Designing a minibinder against NuoE

The target is NADH-quinone oxidoreductase subunit NuoE from the Bacteroidota/Chlorobiota group.

Target sequence: MLVYEKNAVSEFISELTDKYGTKRSSLLPILQEIQHRYNYVSDFAQQEVARMLDIHPVEVNGVISFYAFLYDKPRGRNIVRLCKTIICNLAGTKAIADSVRRELGIEFGETTKDGRITLEYANCIGMCDHSPAMLVNDQVFSGLDPETACKILREVK

Starting binder sequence: GLEAAIARTKREIEAMIRESERLANFIAEHDPDLEGLARMIKEMLRIARAHSRMMEDLEYLRDLRRKLRGFQRFVEGVAAEVAAANQ

Structure prediction before any mutation:
Amino acid sequence: MLVYEKNAVSEFISELTDKYGTKRSSLLPILQEIQHRYNYVSDFAQQEVARMLDIHPVEVNGVISFYAFLYDKPRGRNIVRLCKTIICNLAGTKAIADSVRRELGIEFGETTKDGRITLEYANCIGMCDHSPAMLVNDQVFSGLDPETACKILREVK
Amino acid sequence: GLEAAIARTKREIEAMIRESERLANFIAEHDPDLEGLARMIKEMLRIARAHSRMMEDLEYLRDLRRKLRGFQRFVEGVAAEVAAANQ
Repeated sequence: MLVYEKNAVSEFISELTDKYGTKRSSLLPILQEIQHRYNYVSDFAQQEVARMLDIHPVEVNGVISFYAFLYDKPRGRNIVRLCKTIICNLAGTKAIADSVRRELGIEFGETTKDGRITLEYANCIGMCDHSPAMLVNDQVFSGLDPETACKILREVK
Repeated sequence: GLEAAIARTKREIEAMIRESERLANFIAEHDPDLEGLARMIKEMLRIARAHSRMMEDLEYLRDLRRKLRGFQRFVEGVAAEVAAANQ
């Protein structure tokens, strides 16, 4: 994972604009490449993209905030997503969410201090008939209760 | 009440999604080089629709609407650029 250094970031983004252009249509490909290289799209990167494309930073942040796979903050080594569907809510997702927050000491949208876990909500992950469901990176865990969910998260490296 | 506010917010989100989908179709139809972008826009909108249908938390839905409004401005901007290029 590369460290953000402003001069290197600006140079990389300039190279991306050479590749993709400087129109609004270039925005999403550019942001995806920034995230691939740097793990997230920092405030500085957002401002540089806005400057080079001659658009407002709010527009850049709007795209990042809306797209499920773009991040504007550093992400943990493991991305844990708890399904927050109607079916999962009926099956006790709230109790699992409460226990996971206590176990990790963070809120949804945050990353543990040691960088181990980023905790997020997700829409249906294709496992509505196996709720409550939790995704740890690409691995699905279903039929959870609060104790089992916390046990899984304690073992995540 | 709360149920009425949730239903109203979901209807607003769906209307914004439909408008953005129409713009994405316009983008793809008038600039073949942007078909990939239009597909990505539609995929993002599909995910938002799924979230809106499944969530019953008003604060979450209002946040989704706020984010969608910003995204819609981006889509409108792309569509406007495509329209200008075709004049």

All structures and effects reported here come from computational predictions of the complex, not from measurements.

1. In the starting design, our first reference, Met44 on helix 2 lies against the target's Phe66 and Tyr67. What does M44Y do? Result: Predicted binding is weaker, and the variant cannot be placed reliably. A flexible methionine may fit against these rings more easily than a rigid tyrosine.

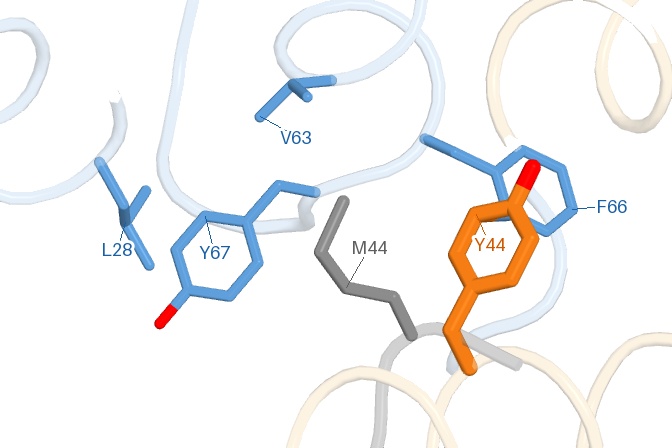
M44Y, with the old side chain in gray, the new one in orange, and target Leu28, Val63, Phe66 and Tyr67 in blue. Throughout, dashed lines are the polar contacts of just the one model drawn; the description keeps to bonds found in a majority of the models.

2. Binder Lys67, on helix 3, rests against target Ser65. Does K67R, which keeps the positive charge, make a difference? Result: Predicted binding is about the same, so the reference stays. Arg67 adds a hydrogen bond to the Ser65 backbone, but binder Met54 loses target Thr85, which may offset the gain.

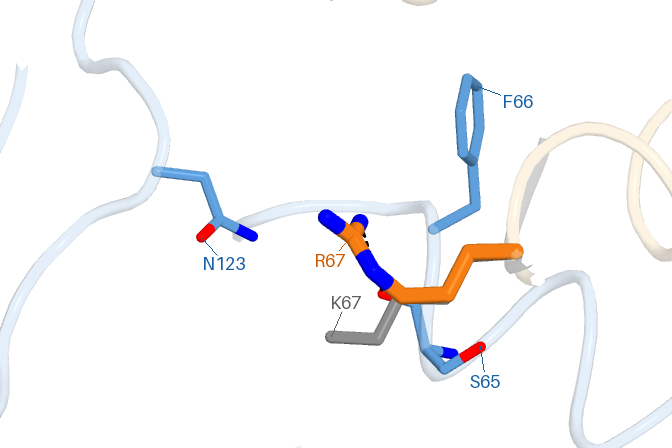
K67R beside target Ser65, Phe66 and Asn123.

3. Binder His51 (helix 2) contacts target Asn123 and hydrogen-bonds to its backbone. Binder Gly77 (helix 3) grazes target Arg24, while Met16 (helix 1) has no steady partner. How does M16L/H51A/G77M fare? Result: It is a poorer predicted binder, with an uncertain placement. Losing the histidine's hydrogen bond is a plausible cause, though the mutations cannot be separated.

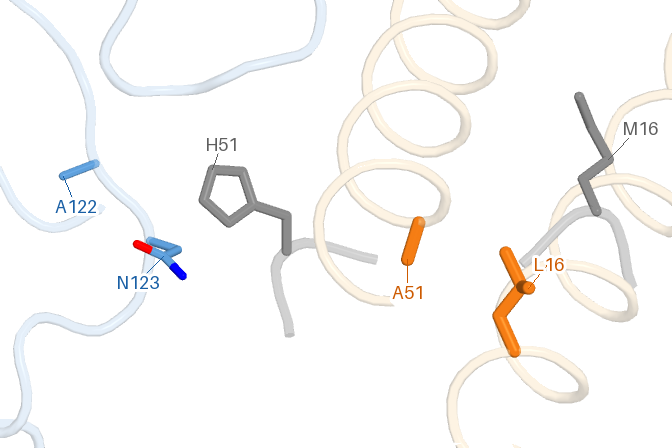
H51A and M16L overlaid on the reference pose, with target Ala122 and Asn123.

4. Binder Leu45, on helix 2, only brushes target Phe66. What happens with the polar substitution L45Q? Result: The mutation is expected to reduce affinity. No dependable pose emerges, and so marginal a contact explains little. Leucine may instead support the binder's own fold.

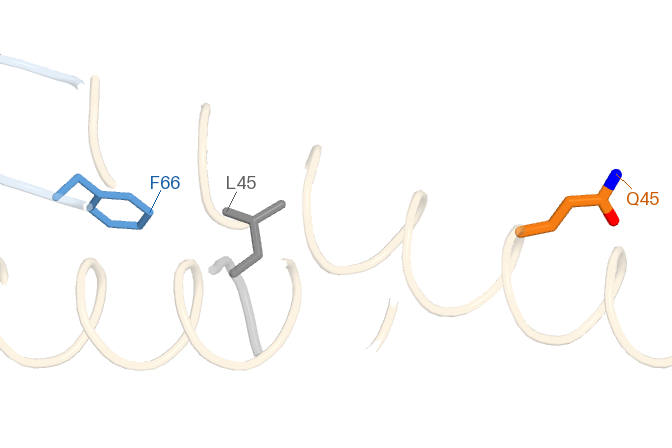
L45Q overlaid on the reference pose, with target Phe66.

5. Binder Met54, on helix 2, touches target Thr85 and shares a backbone-to-backbone hydrogen bond with target Ile86. What follows from M54L? Result: It is predicted to destabilize the complex, leaving the new contacts unresolved. Leucine has the same backbone groups, so its shorter, branched side chain is the likelier problem.

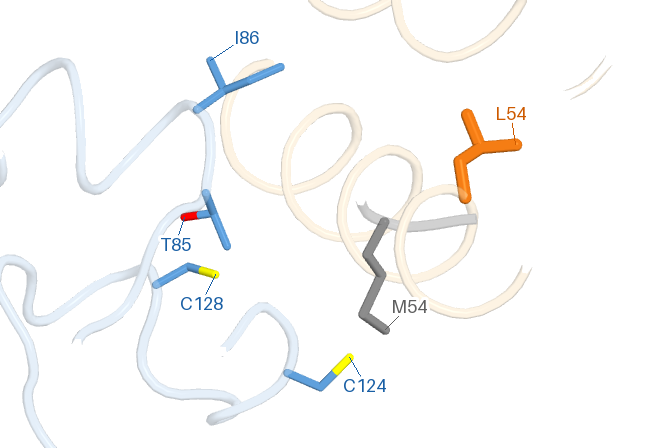
M54L near target Thr85, Ile86, Cys124 and Cys128.

6. Binder Phe74, on helix 3, sits against target Arg24, Leu27 and Val63. How does the larger ring of F74W affect things? Result: The variant is expected to be a stronger binder and becomes the reference. Trp74 keeps those neighbours and hydrogen-bonds to the Arg24 backbone. The gain probably reflects its broader surface and its ring NH, a donor that phenylalanine lacks.

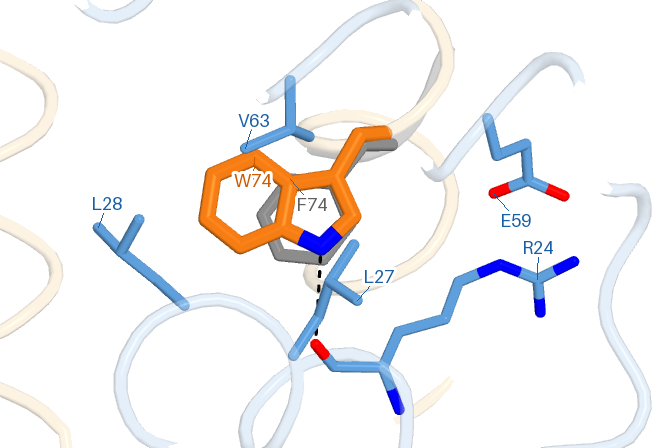
F74W among target Arg24, Leu27, Leu28, Glu59 and Val63.

7. Binder Leu37 (helix 2) meets target Ser25 and Leu28. On helix 3, Phe71 meets target Phe66, and Val78 meets target Arg24 and Ser25. What does L37F/F71Y/V78E bring? Result: Predicted binding is much weaker, with no trustworthy pose. Added bulk or polarity may disrupt these nonpolar side chains' fit, but no single mutation can be blamed.

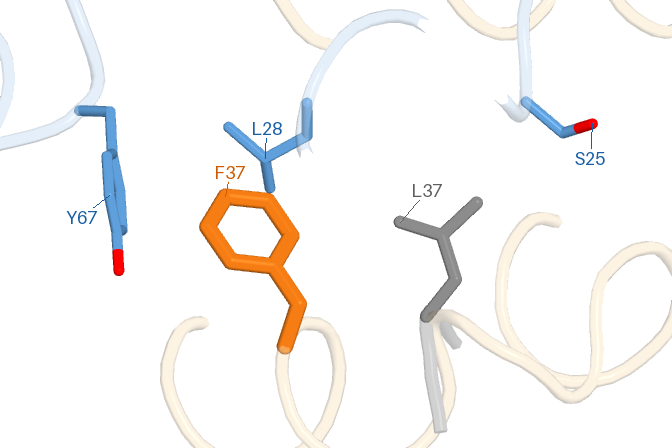
L37F overlaid on the reference pose, with target Ser25, Leu28 and Tyr67.

8. Binder Met54 now contacts target Thr85 and Cys128. What if M54K supplies an unbranched but charged side chain? Result: This is a far poorer predicted binder, and its position on the target is unclear. Partly burying a charge may be costly. Together with M54L, this suggests that both methionine's shape and its neutrality matter in this pose.

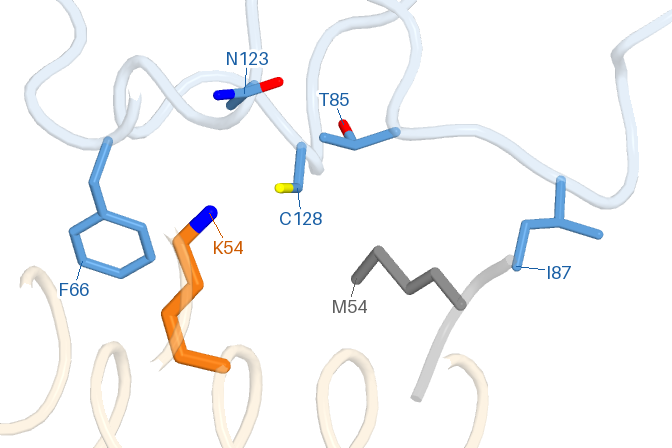
M54K overlaid on the reference pose, with target Phe66, Thr85, Ile87, Asn123 and Cys128.

9. Binder Leu37 touches target Ser25 and Leu28, and binder His51 now hydrogen-bonds to the backbones of target Asn123 and Cys124. Leu64, on helix 3, skims target Phe66. How does L37M/H51V/L64W compare? Result: It is expected to reduce affinity sharply, and no pose is reliable. Valine cannot make histidine's side-chain hydrogen bonds, and tryptophan may crowd Phe66, although neither effect is isolated.

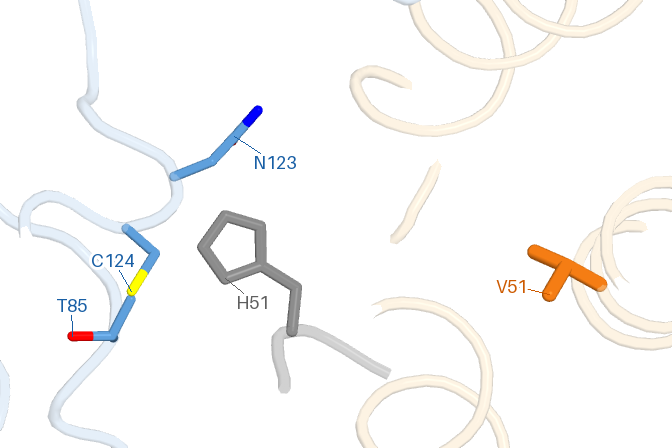
H51V overlaid on the reference pose, with target Thr85, Asn123 and Cys124.

10. On binder helix 2, Leu37 meets target Ser25 and Leu28, and Ala48 abuts target Phe66. Glu81, on helix 3, forms a salt bridge with target Arg24 and hydrogen-bonds to its backbone. What comes of L37H/A48I/E81W? Result: The set is predicted to destabilize the complex greatly, leaving its arrangement uncertain. Tryptophan cannot keep the salt bridge, but a polar His37 or a bulkier Ile48 could also contribute.

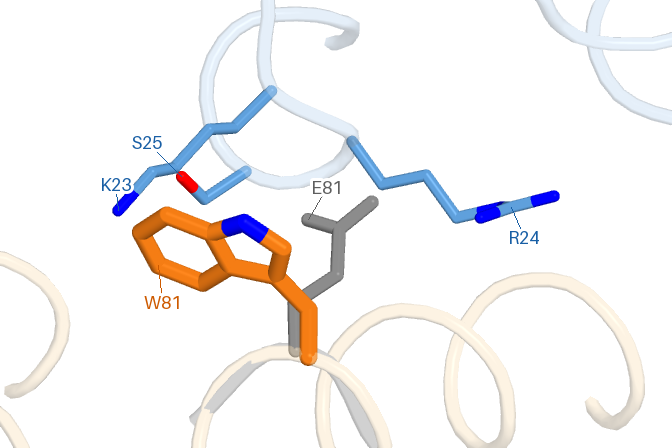
E81W overlaid on the reference pose, with target Lys23, Arg24 and Ser25.

11. Binder Ala50, on helix 2, makes no consistent target contact. Does A50R matter? Result: Predicted binding is stronger, and A50R joins F74W in the reference. Arg50 finds no steady partner either. Binder Trp74 gains target Glu59 while binder Met54 loses target Thr85, but these changes do not clearly explain the improvement.

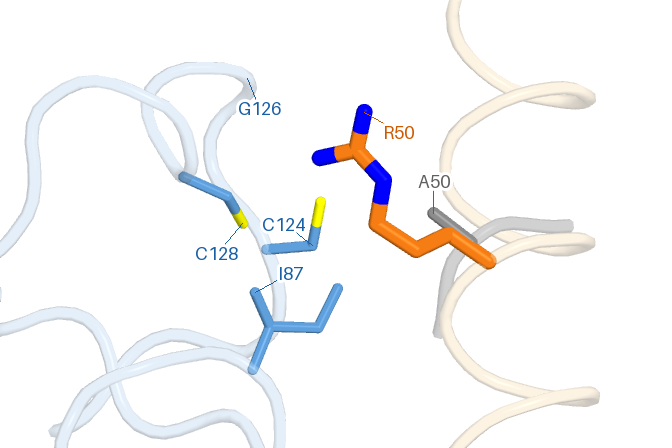
A50R with target Ile87, Cys124, Gly126 and Cys128.

12. Binder Ile47, on helix 2, hardly reaches target Asn123. What does I47K do? Result: The variant is expected to be a much weaker binder. Lys47 meets target Phe69, and binder Met44, Arg50 and Met54 gain target Leu28, Asp138 and Leu135, respectively. However, binder Trp74 leaves target Glu59, and binder Glu81 loses its hydrogen bond to the target Arg24 backbone. The new contacts apparently do not make up for the disturbance.

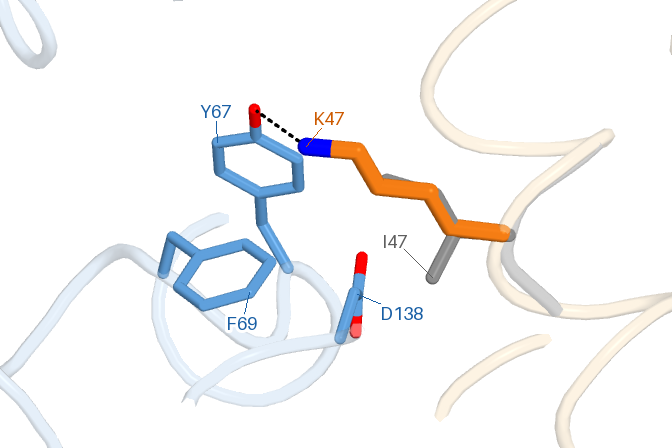
I47K with target Tyr67, Phe69 and Asp138, the reference overlaid on the new pose.

13. Binder Lys67 now lies against both Ser65 and Phe66 of the target. How does K67R behave in this setting? Result: Predicted binding is weaker. Arg67 touches only Ser65, and binder Trp74 loses target Glu59. Unlike in trial 2, arginine makes no hydrogen bond and gives up a Phe66 contact, which may explain the different outcome.

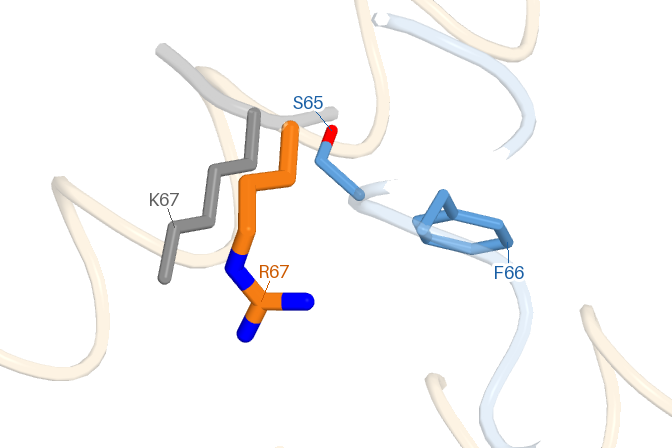
K67R beside target Ser65 and Phe66.

14. Binder Ile47 and Gly77 make only glancing contact with target Asn123 and Arg24, respectively, while binder Glu81 holds Arg24 by a salt bridge and a backbone hydrogen bond. What happens with I47K/G77L/E81D? Result: The combination is expected to enhance affinity greatly and becomes the reference. The binder shifts, setting Lys47 against target Leu70 and Tyr71, and Leu77 against target Arg24 and Glu59. Asp81 keeps just the salt bridge. Binder Met40 gains target Pro29 and binder Met44 gains target Leu28 and Leu70, though Trp74 loses Glu59. Since I47K alone is unfavorable, the added leucine, the shorter acid or both probably permit a pose in which lysine's long hydrocarbon stem finds a nonpolar surface.

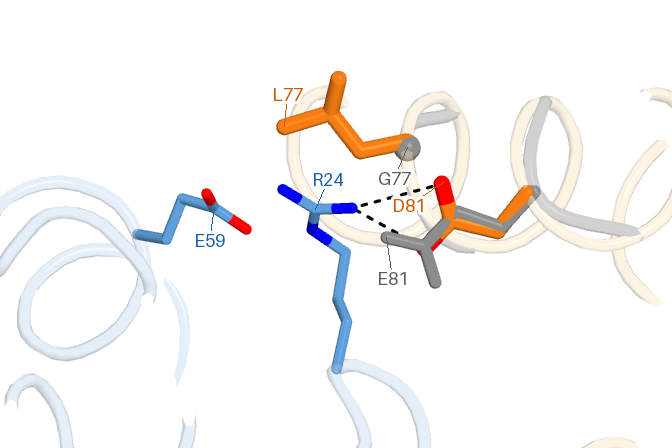
E81D and G77L with target Arg24 and Glu59, the previous reference overlaid on the new pose.

15. On binder helix 3, Tyr60 and Asp63 now touch target Phe69, and Asp81 pairs with target Arg24. How does Y60F/D63M/D81E fare? Result: It is a much poorer predicted binder. Phe60 and Met63 have no steady target contacts. Glu81 keeps the salt bridge and Trp74 regains target Glu59, but binder Met44 and Lys47 lose target Leu70, and Lys47 also loses target Tyr71. The longer acid may partly undo the shift, or the lost Phe69 contacts may be responsible.

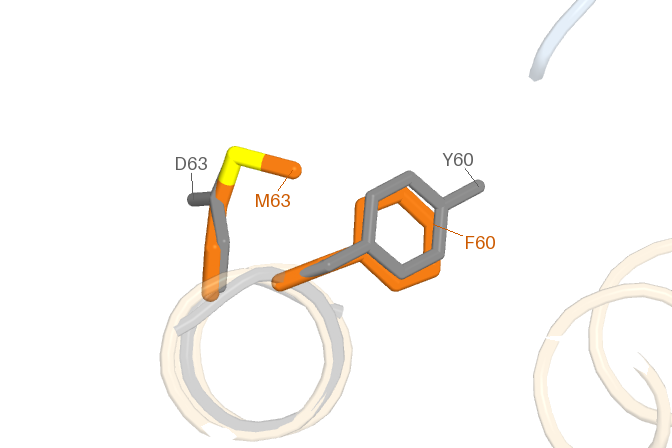
Y60F and D63M, with the reference overlaid on the new pose and no target residue near enough to draw.

The best design overall comes from trial 14 and carries I47K/A50R/F74W/G77L/E81D. It is expected to be a much stronger binder than the start, and its interface is predicted with confidence.

Final binder sequence: GLEAAIARTKREIEAMIRESERLANFIAEHDPDLEGLARMIKEMLRKARRHSRMMEDLEYLRDLRRKLRGFQRWVELVAADVAAANQ

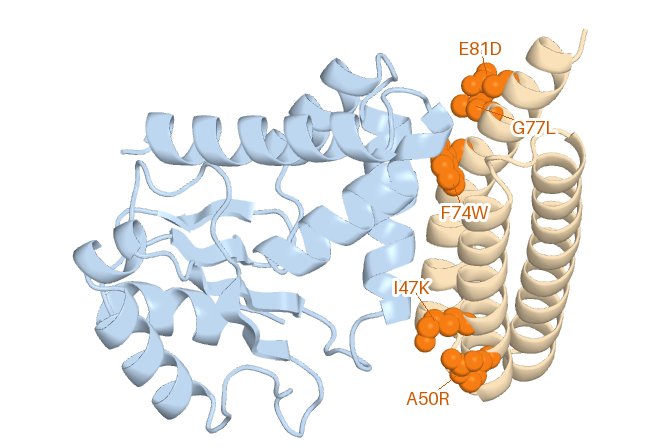
The final complex, with the target in pale blue, the binder in pale orange and the mutated side chains as orange spheres.

What does this target want from a binder? The predictions favor nonpolar coverage of target Leu28, Val63, Phe66, Tyr67, Phe69, Leu70 and Tyr71. The binder supplies a flexible Met44 at the centre, a small Ala48, and hydrophobic Leu37, Met40, Leu68 and Phe71. Its Tyr60, Asp63, Leu64 and Lys67 surround target Phe69. Around target Arg24, the favored binder side chains are a large aromatic hydrogen-bond donor at 74, aliphatic groups at 77 and 78, and an acid at 81. Binder Lys47, Leu77 and Asp81 are supported only as a set, and Arg50 helps for unclear reasons.

The predictions argue against tyrosine at binder position 44, glutamine at 45 and lysine at 47 on its own, and arginine at 67 offers no gain. Replacing binder Met54 with leucine or lysine is also unfavorable, at least before the pose shifts.